The target was a bacterial metallopeptidase family protein.

Target sequence: MVKSRAKENGMPTRLRLNAAEFDGVVAQAIERLPEEIRGYLDNMMIAVRNRPSRSMLREVGLNKGDTLLGLFQGVPLVHRSVTAPPLYPDTIYLFQEPLEEVCNTIEELEEQIEITLVHEVAHFVGMTEERLTELGYG

Starting nanobody, numbered sequentially along the chain: QVQLVESGGGLVQAGGSLRLSCAASGFTFSISRMYWYRQAPGKEREWVAAIRSRDGSTEYADSVKGRFTISRDNAKNTVYLQMNSLKPEDTAVYYCYVVGSATYWGQGTQVTVSA

The two are predicted to dock like this:
């Protein structure tokens, strides 16, 4: 539905990046993150996939027509046992095709990737919406 | 689990007003992009309004500019659509749509504007 602003019939306004171009936009989005958020990413993997798998969609309980833009896989810090080793590497998946589908420009894509990463880091560390507002999101 | 629940639809005379609400739960509301879409019978779903998470900026379809206002209340996890000066062509099912780390559609609420 976001695509209703762009024509579907082979129009050049639809974002389609090759892997190297997309990775470049991800790198730019990471550089825009506040230092605190970026610090948590130092202990994680960021993996790019074209689309979420059926099992990933089932895991988060999305309806038909909904999709994932990003997904953290691992045990959030707030749920980790102090007596058990941490699970490493924790991974944030970014789903390239869904991300491109909700964006009309590279600038929008960079911003949406930033927002998606912040969402997943907030889930990982149990960050409150109040703290996110203090960091400039909100 | 993410839930989006629209409310505030109904029957209203042309020139009247309605306020739609979309109550959200199960995700980080304050950093999500939020939208209203509508779908009239026999037509494709069309974008109506958007509010961005980071700077709170708003955008509107030309057909509703000056009449509709999107807003949000982060304390209530709710996005609103204030619809003024309603016209019969505004008759549609209105959907809440949210983009964060996933995309989510609400179930929709019917708005009917009589002449």
């Amino acid at each position: 539905m976001v695509k209703s602003r762009a024509k579907e019939n082979g129009m050049p306004t639809r974002l389609r990046l090759n892997a190297a171009e997309f990775d470049g936009v991800v790198a730019q989005a990471i550089e825009r993150l506040p230092e605190e958020i970026r610090g948590y990413l130092d202990n994680m993997m960021i993996a790019v996939r074209n689309r979420p798998s059926r099992s990933m969609l089932r895991e988060v309980g999305l309806n038909k027509g909904d999709t994932l833009l990003g997904l953290f896989q691992g045990v959030p810090l707030v749920h980790r046992s102090v007596t058990a080793p941490p699970l490493y590497p924790d991974t944030i998946y970014l789903f390239q095709e869904p991300l491109e589908e909700v964006c009309n420009t590279i600038e929008e894509l960079e911003e949406q990737i930033e927002i998606t990463l912040v969402h997943e880091v907030a889930h990982f560390v149990g960050m409150t919406e109040e703290r996110l507002t203090e960091l400039g999101y909100g | 689990q993410v839930q989006l629940v629209e409310s505030g639809g109904g029957l209203v005379q042309a020139g009247g007003s309605l306020r739609l609400s979309c109550a959200a739960s199960g995700f980080t509301f304050s950093i999500s992009r939020m939208y209203w879409y509508r779908q009239a019978p026999g037509k494709e779903r069309e974008w109506v309004a958007a509010i961005r998470s980071r700077d709170g900026s708003t955008e509107y379809a030309d057909s509703v500019k000056g009449r509709f206002t999107i807003s949000r209340d982060n304390a209530k996890n709710t996005v609103y659509l204030q619809m003024n000066s309603l016209k019969p062509e505004d008759t549609a099912v209105y959907y809440c749509y949210v983009v964060g780390s996933a995309t989510y559609w609400g179930q929709g609420t019917q708005v009917t504007v009589s002449a």

Every structure and binding outcome here was predicted, and nothing was measured.

## Mutant 1

S30A+I31T+Y97V reduced predicted binding relative to the starting template, and no reliable pose emerged. In CDR1, I31 had rested against target V118, H119, L132 and Y137, a largely hydrophobic patch that probably suited the smaller, polar threonine less well. S30 and CDR3's Y97 had only grazed the target, but no mutation was tested alone.

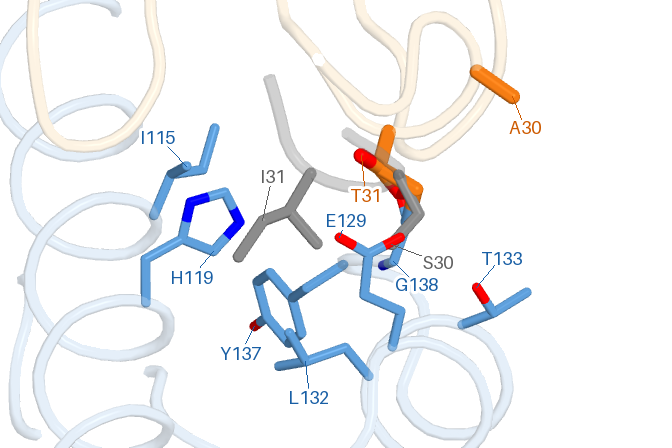
I31T and S30A near target H119, E129, L132 and Y137, with old side chains gray, new ones orange and target residues blue. Dashes in these pictures mark polar contacts in a single prediction; some don't hold up in repeat predictions, and the text doesn't count them.

## Mutant 2

T28Y greatly improved predicted binding and became the template. The CDR1 threonine had hardly reached target H119, E129 and L132. Tyrosine packed against these as well as A122, H123 and M127, and hydrogen-bonded to the backbone of A122 and M127. Its ring apparently filled unused space while its hydroxyl found polar partners. Binder S30 also gained a backbone hydrogen bond with target G138, although binder R54 lost its packing against target Y137.

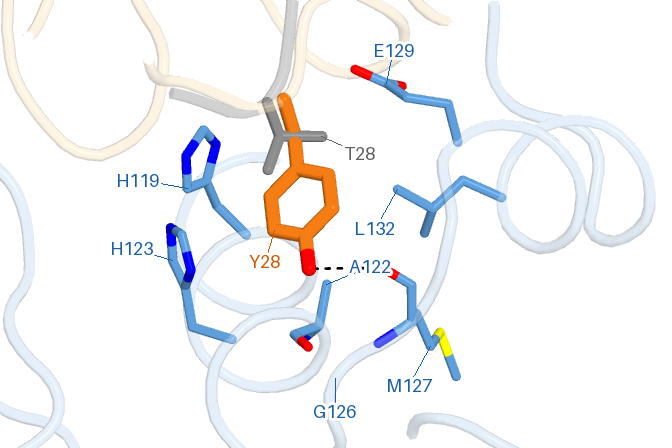
T28Y among target H119, A122, H123, M127, E129 and L132.

## Mutant 3

S30K+Y97W came out behind in the prediction. S30 had hydrogen-bonded to target E129 and G138. Lysine kept contact with E129 and reached T133, but the G138 bond disappeared, as did those from binder F29 to E129 and binder S53 to G138. Tryptophan packed against target V102, and binder R33 gained a salt bridge to target E108, apparently without making up the loss.

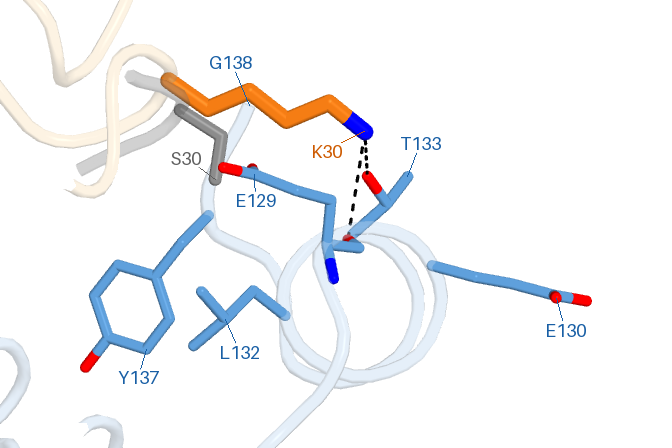
S30K near target E129, T133 and G138.

## Mutant 4

S30K alone also had a negative predicted effect. Lysine exchanged the serine's bonds to target E129 and G138 for one to T133, and neighbouring I31 again lost its packing against target L132. Despite the nearby glutamate, a long, positive side chain seemed to seat CDR1 less well than serine.

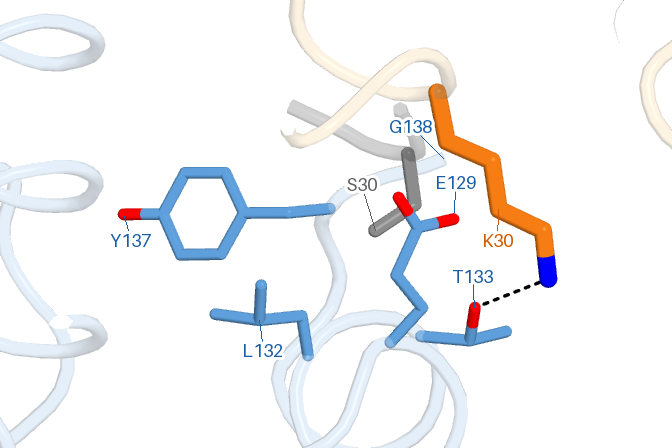
S30K beside target E129, L132, T133 and G138.

## Mutant 5

With Y28S+R33Y+E59D, the modelled interface deteriorated sharply and no dependable pose remained. Losing the Y28 ring from the site around target A122, H123 and M127 was a likely cause. However, R33 had also packed against target I115, and its replacement could have contributed. E59, in CDR2, had made no lasting contact.

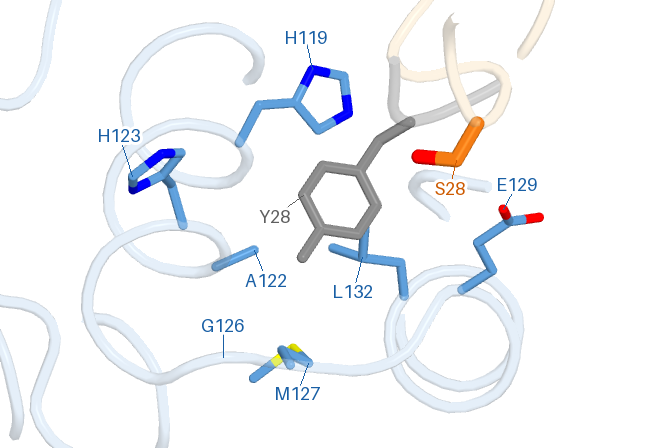
Y28S near target H119, A122, H123 and M127.

## Mutant 6

R54I+G100R+S101R was predicted to diminish binding greatly, leaving the pose uncertain. In CDR3, G100 had hydrogen-bonded through its backbone to target Q112 and T116. S101 had paired with the backbone of target L69 and G70 and hydrogen-bonded to E120. Arginines probably overcrowded this close fit, while isoleucine could not maintain the salt bridge from CDR2's R54 to target E114.

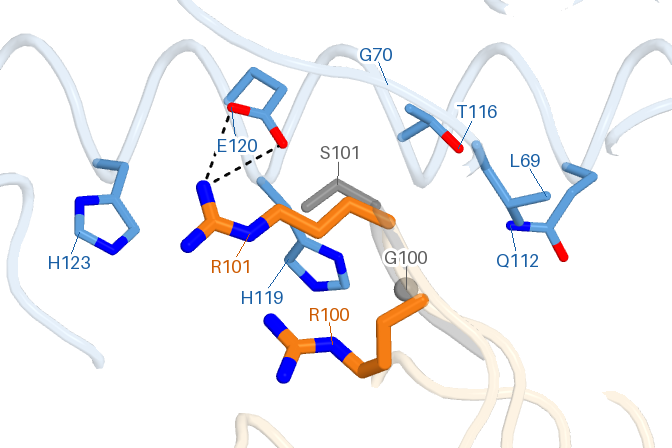
S101R and G100R near target L69, G70, Q112, T116 and E120.

## Mutant 7

F27Y+E59Q reduced predicted binding. Both new side chains only brushed the target, Y27 at H123 and Q59 at K7 and E8. The pose shifted, however, and binder Y28 lost its packing against target A122 and its bonds to the A122 and M127 backbone. That probably mattered most, though the contacts did not reveal why the binder moved.

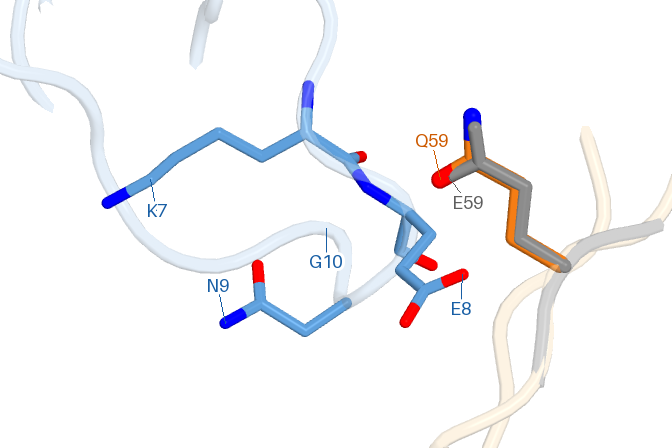
E59Q near target K7 and E8, with the old binder laid onto the new pose.

## Mutant 8

For T103N, the predicted effect was strongly negative. The CDR3 threonine had paired backbone to backbone with target T67 and packed against T67 and L69. Asparagine retained only a hydrogen bond to the T67 backbone, and binder W105 lost its bond to target D66. Threonine's branched, methyl-bearing side chain probably helped hold this stretch extended along the target loop.

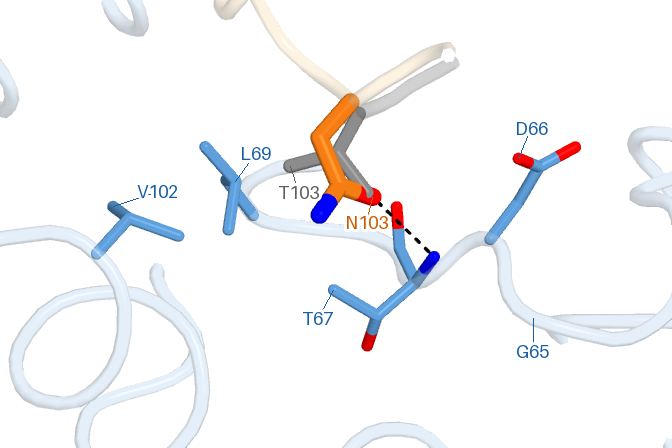
T103N beside target D66, T67 and L69.

## Mutant 9

Y28D+E59W+S101K fell far behind in the prediction and gave no trustworthy pose. Aspartate replaced the well-packed Y28 ring with a negative charge near target E129, while lysine demanded more room where S101 had fitted against target H119 and E120. Either could explain the result, and the role of tryptophan at the previously unengaged position 59 was unresolved.

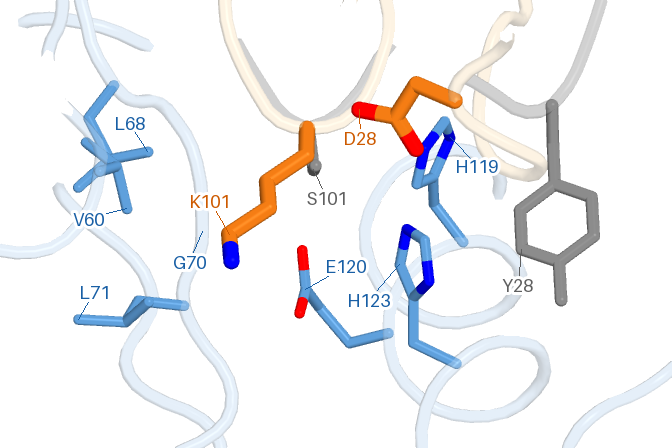
Y28D and S101K near target H119, E120 and H123, with the mutant laid onto the template's pose.

## Mutant 10

R54N+A102T greatly reduced predicted binding, with no settled pose. Asparagine removed a positive charge close to target R32, but also gave up the salt bridge to target E114. Binder A102 had nestled against target L62 and L68, where threonine may have been too bulky or polar. The two effects could not be separated.

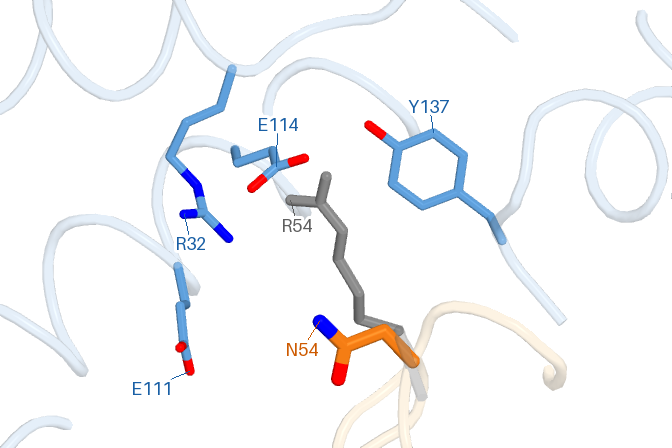
R54N near target R32, E111, E114 and Y137.

## Mutant 11

The modelled interface deteriorated with R33E+Y97L+A102G. Without alanine's methyl group, binder position 102 no longer packed against target L62 and L68. E33 merely skimmed target I115, where arginine had packed, and L97 made no consistent contact. Binder S30 and S53 also lost their bonds with target G138, so the cost was probably spread across the loops.

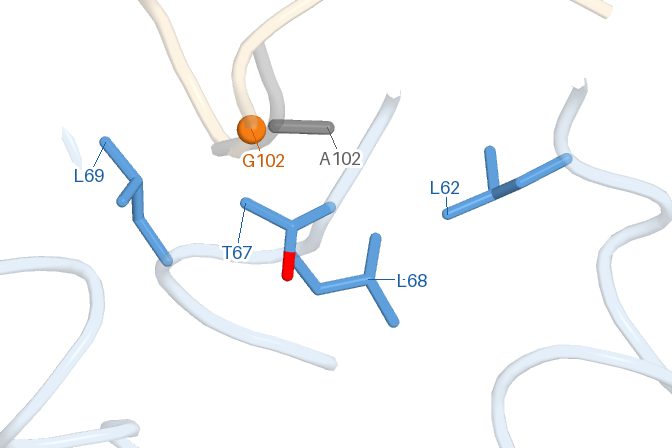
A102G beside target L62, T67, L68 and L69.

## Mutant 12

Y28L+Y35I+G100Y was predicted to diminish binding severely, and the pose could not be established. Leucine was hydrophobic but lacked the hydroxyl needed for Y28's bonds to target A122 and M127. A rigid ring at binder position 100 may also have clashed with the target helix bearing Q112 and T116. Y35 had held no stable contact.

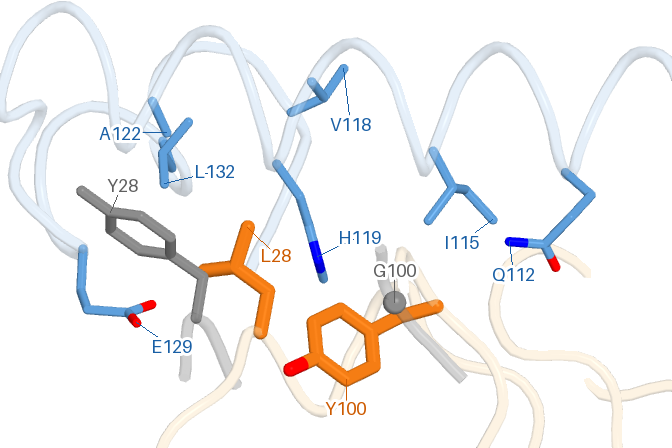
Y28L and G100Y near target Q112, I115, H119 and A122.

## Mutant 13

G100V+S101T+T103S had a negative predicted effect. Valine added packing against target H119 but lost the backbone bond to T116. T101 stayed paired with target L69 but not G70, and no longer hydrogen-bonded to E120. S103 lost the backbone pairing with target T67 and the packing against L69. Together, these modest changes appeared to loosen CDR3's hydrogen-bond network.

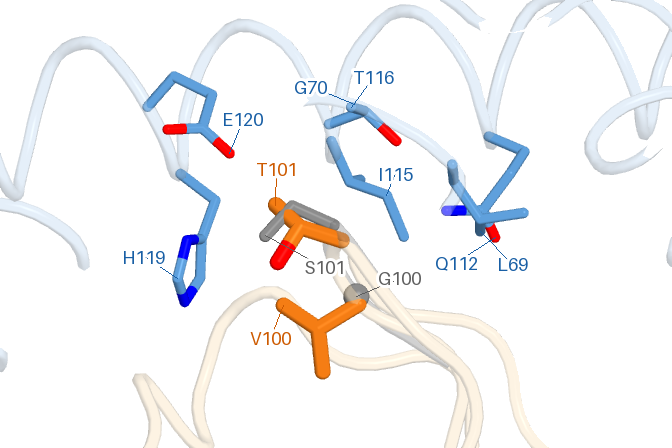
S101T and G100V near target L69, G70, T116, H119 and E120.

## Mutant 14

R52I+G100S improved predicted binding, and both mutations entered the template. Serine preserved glycine's backbone bonds to target Q112 and T116, while isoleucine in CDR2 gave up the salt bridge to target E111. The contacts did not explain the gain. Serine might have made CDR3 less flexible, but neither mutation was tested separately.

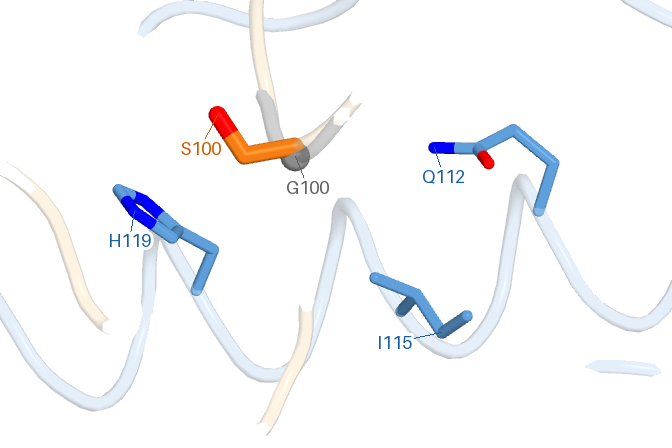
G100S near target Q112, I115 and H119.

## Mutant 15

Predicted binding was greatly reduced by F27S+Y35W+T103S, and no credible pose was found. Serine lacked the methyl group that probably helped T103 pack against target T67 and L69. F27 and Y35 had contributed little direct contact, so any cost of replacing them may have come through the shape of the nanobody itself.

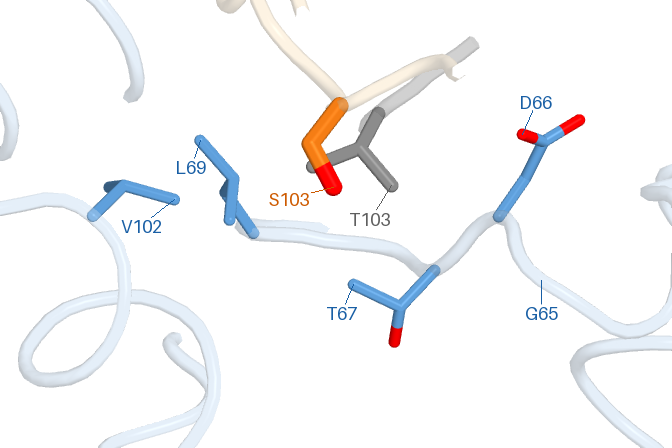
T103S beside target D66, T67 and L69.

## Mutant 16

Y35D+S100K+Y104E came out far behind in the prediction, without a well-defined pose. Lysine put a long side chain where S100 had sat close to target Q112 and T116, echoing the mutants with arginine or tyrosine there. Glutamate replaced the CDR3 ring that had packed against target L62 with a charge poorly suited to leucine. Any part played by D35 was unclear.

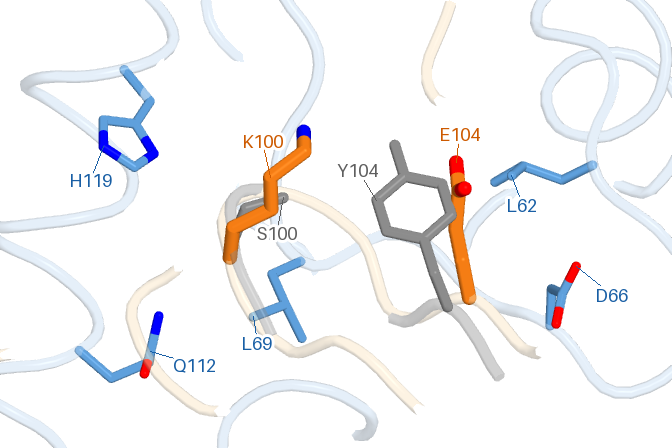
S100K and Y104E near target L62, D66, Q112 and H119.

## Mutant 17

Y35E+E59D+S100N was predicted to boost binding and became the template. Asparagine kept the backbone bonds to target Q112 and T116 and added packing against H119. E35 and D59 lightly touched the target's N-terminus, near R5 and K3 respectively, where negative charge may have been welcome. Framework residues W47 and W105 gained packing against target S4 and G65, and binder R54 gained a backbone bond with target G138. No single mutation could be credited.

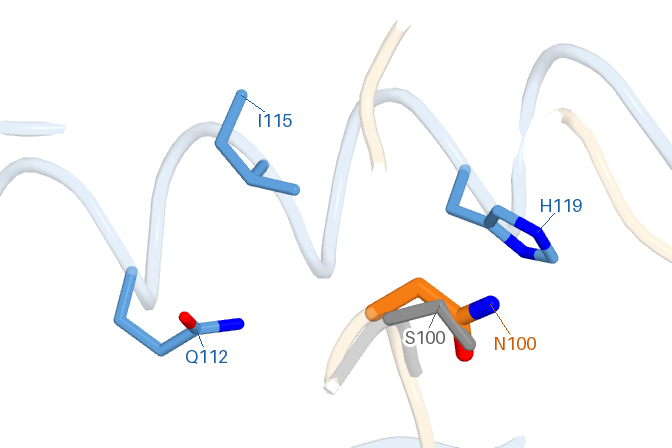
S100N near target Q112, I115 and H119.

## What the predictions favor

The best design was mutant 17, which carried T28Y+Y35E+R52I+E59D+G100N. It came out far ahead of the starting nanobody in the prediction, with a confidently modelled interface.

Final sequence: QVQLVESGGGLVQAGGSLRLSCAASGFYFSISRMEWYRQAPGKEREWVAAIISRDGSTDYADSVKGRFTISRDNAKNTVYLQMNSLKPEDTAVYYCYVVNSATYWGQGTQVTVSA

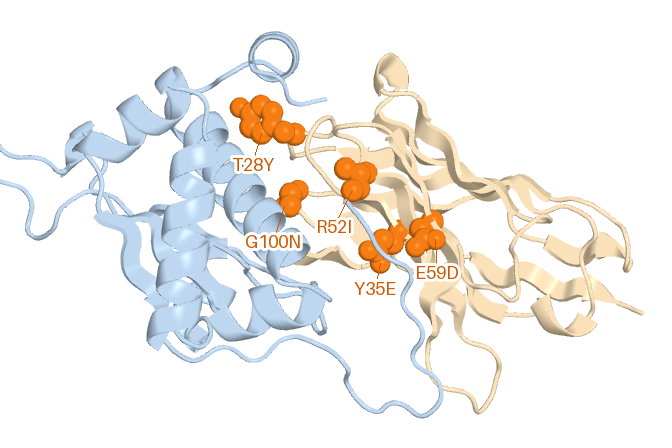
The final complex, with the target pale blue, the binder pale orange and side chains that differ from the start as orange spheres.

In CDR1, the predictions favor tyrosine at position 28, packing around target H119, H123 and L132 and bonding to the A122 and M127 backbone. This was the only gain traced to a single mutation. They also favor serine at 30 beside target E129, and hydrophobic isoleucine at 31 against target V118, L132 and Y137. In CDR2, arginine at 54 suits target E111 and E114, whereas the salt bridge from position 52 appears dispensable.

In CDR3, the predictions favor compact side chains that preserve backbone hydrogen bonds: serine or asparagine at 100 against target Q112 and T116, serine at 101 between target G70 and E120, alanine at 102 against target L68, and threonine at 103 along target T67 and L69. Tyrosine at 104 covers target L62. Acidic residues at binder positions 35 and 59 are compatible, though their own benefit is uncertain.

The clearest changes to avoid are lysine at 30 and asparagine at 103, each unfavorable alone in the prediction. Evidence from combined mutations also argues against replacing Y28 or putting long or aromatic side chains at 100 and long ones at 101.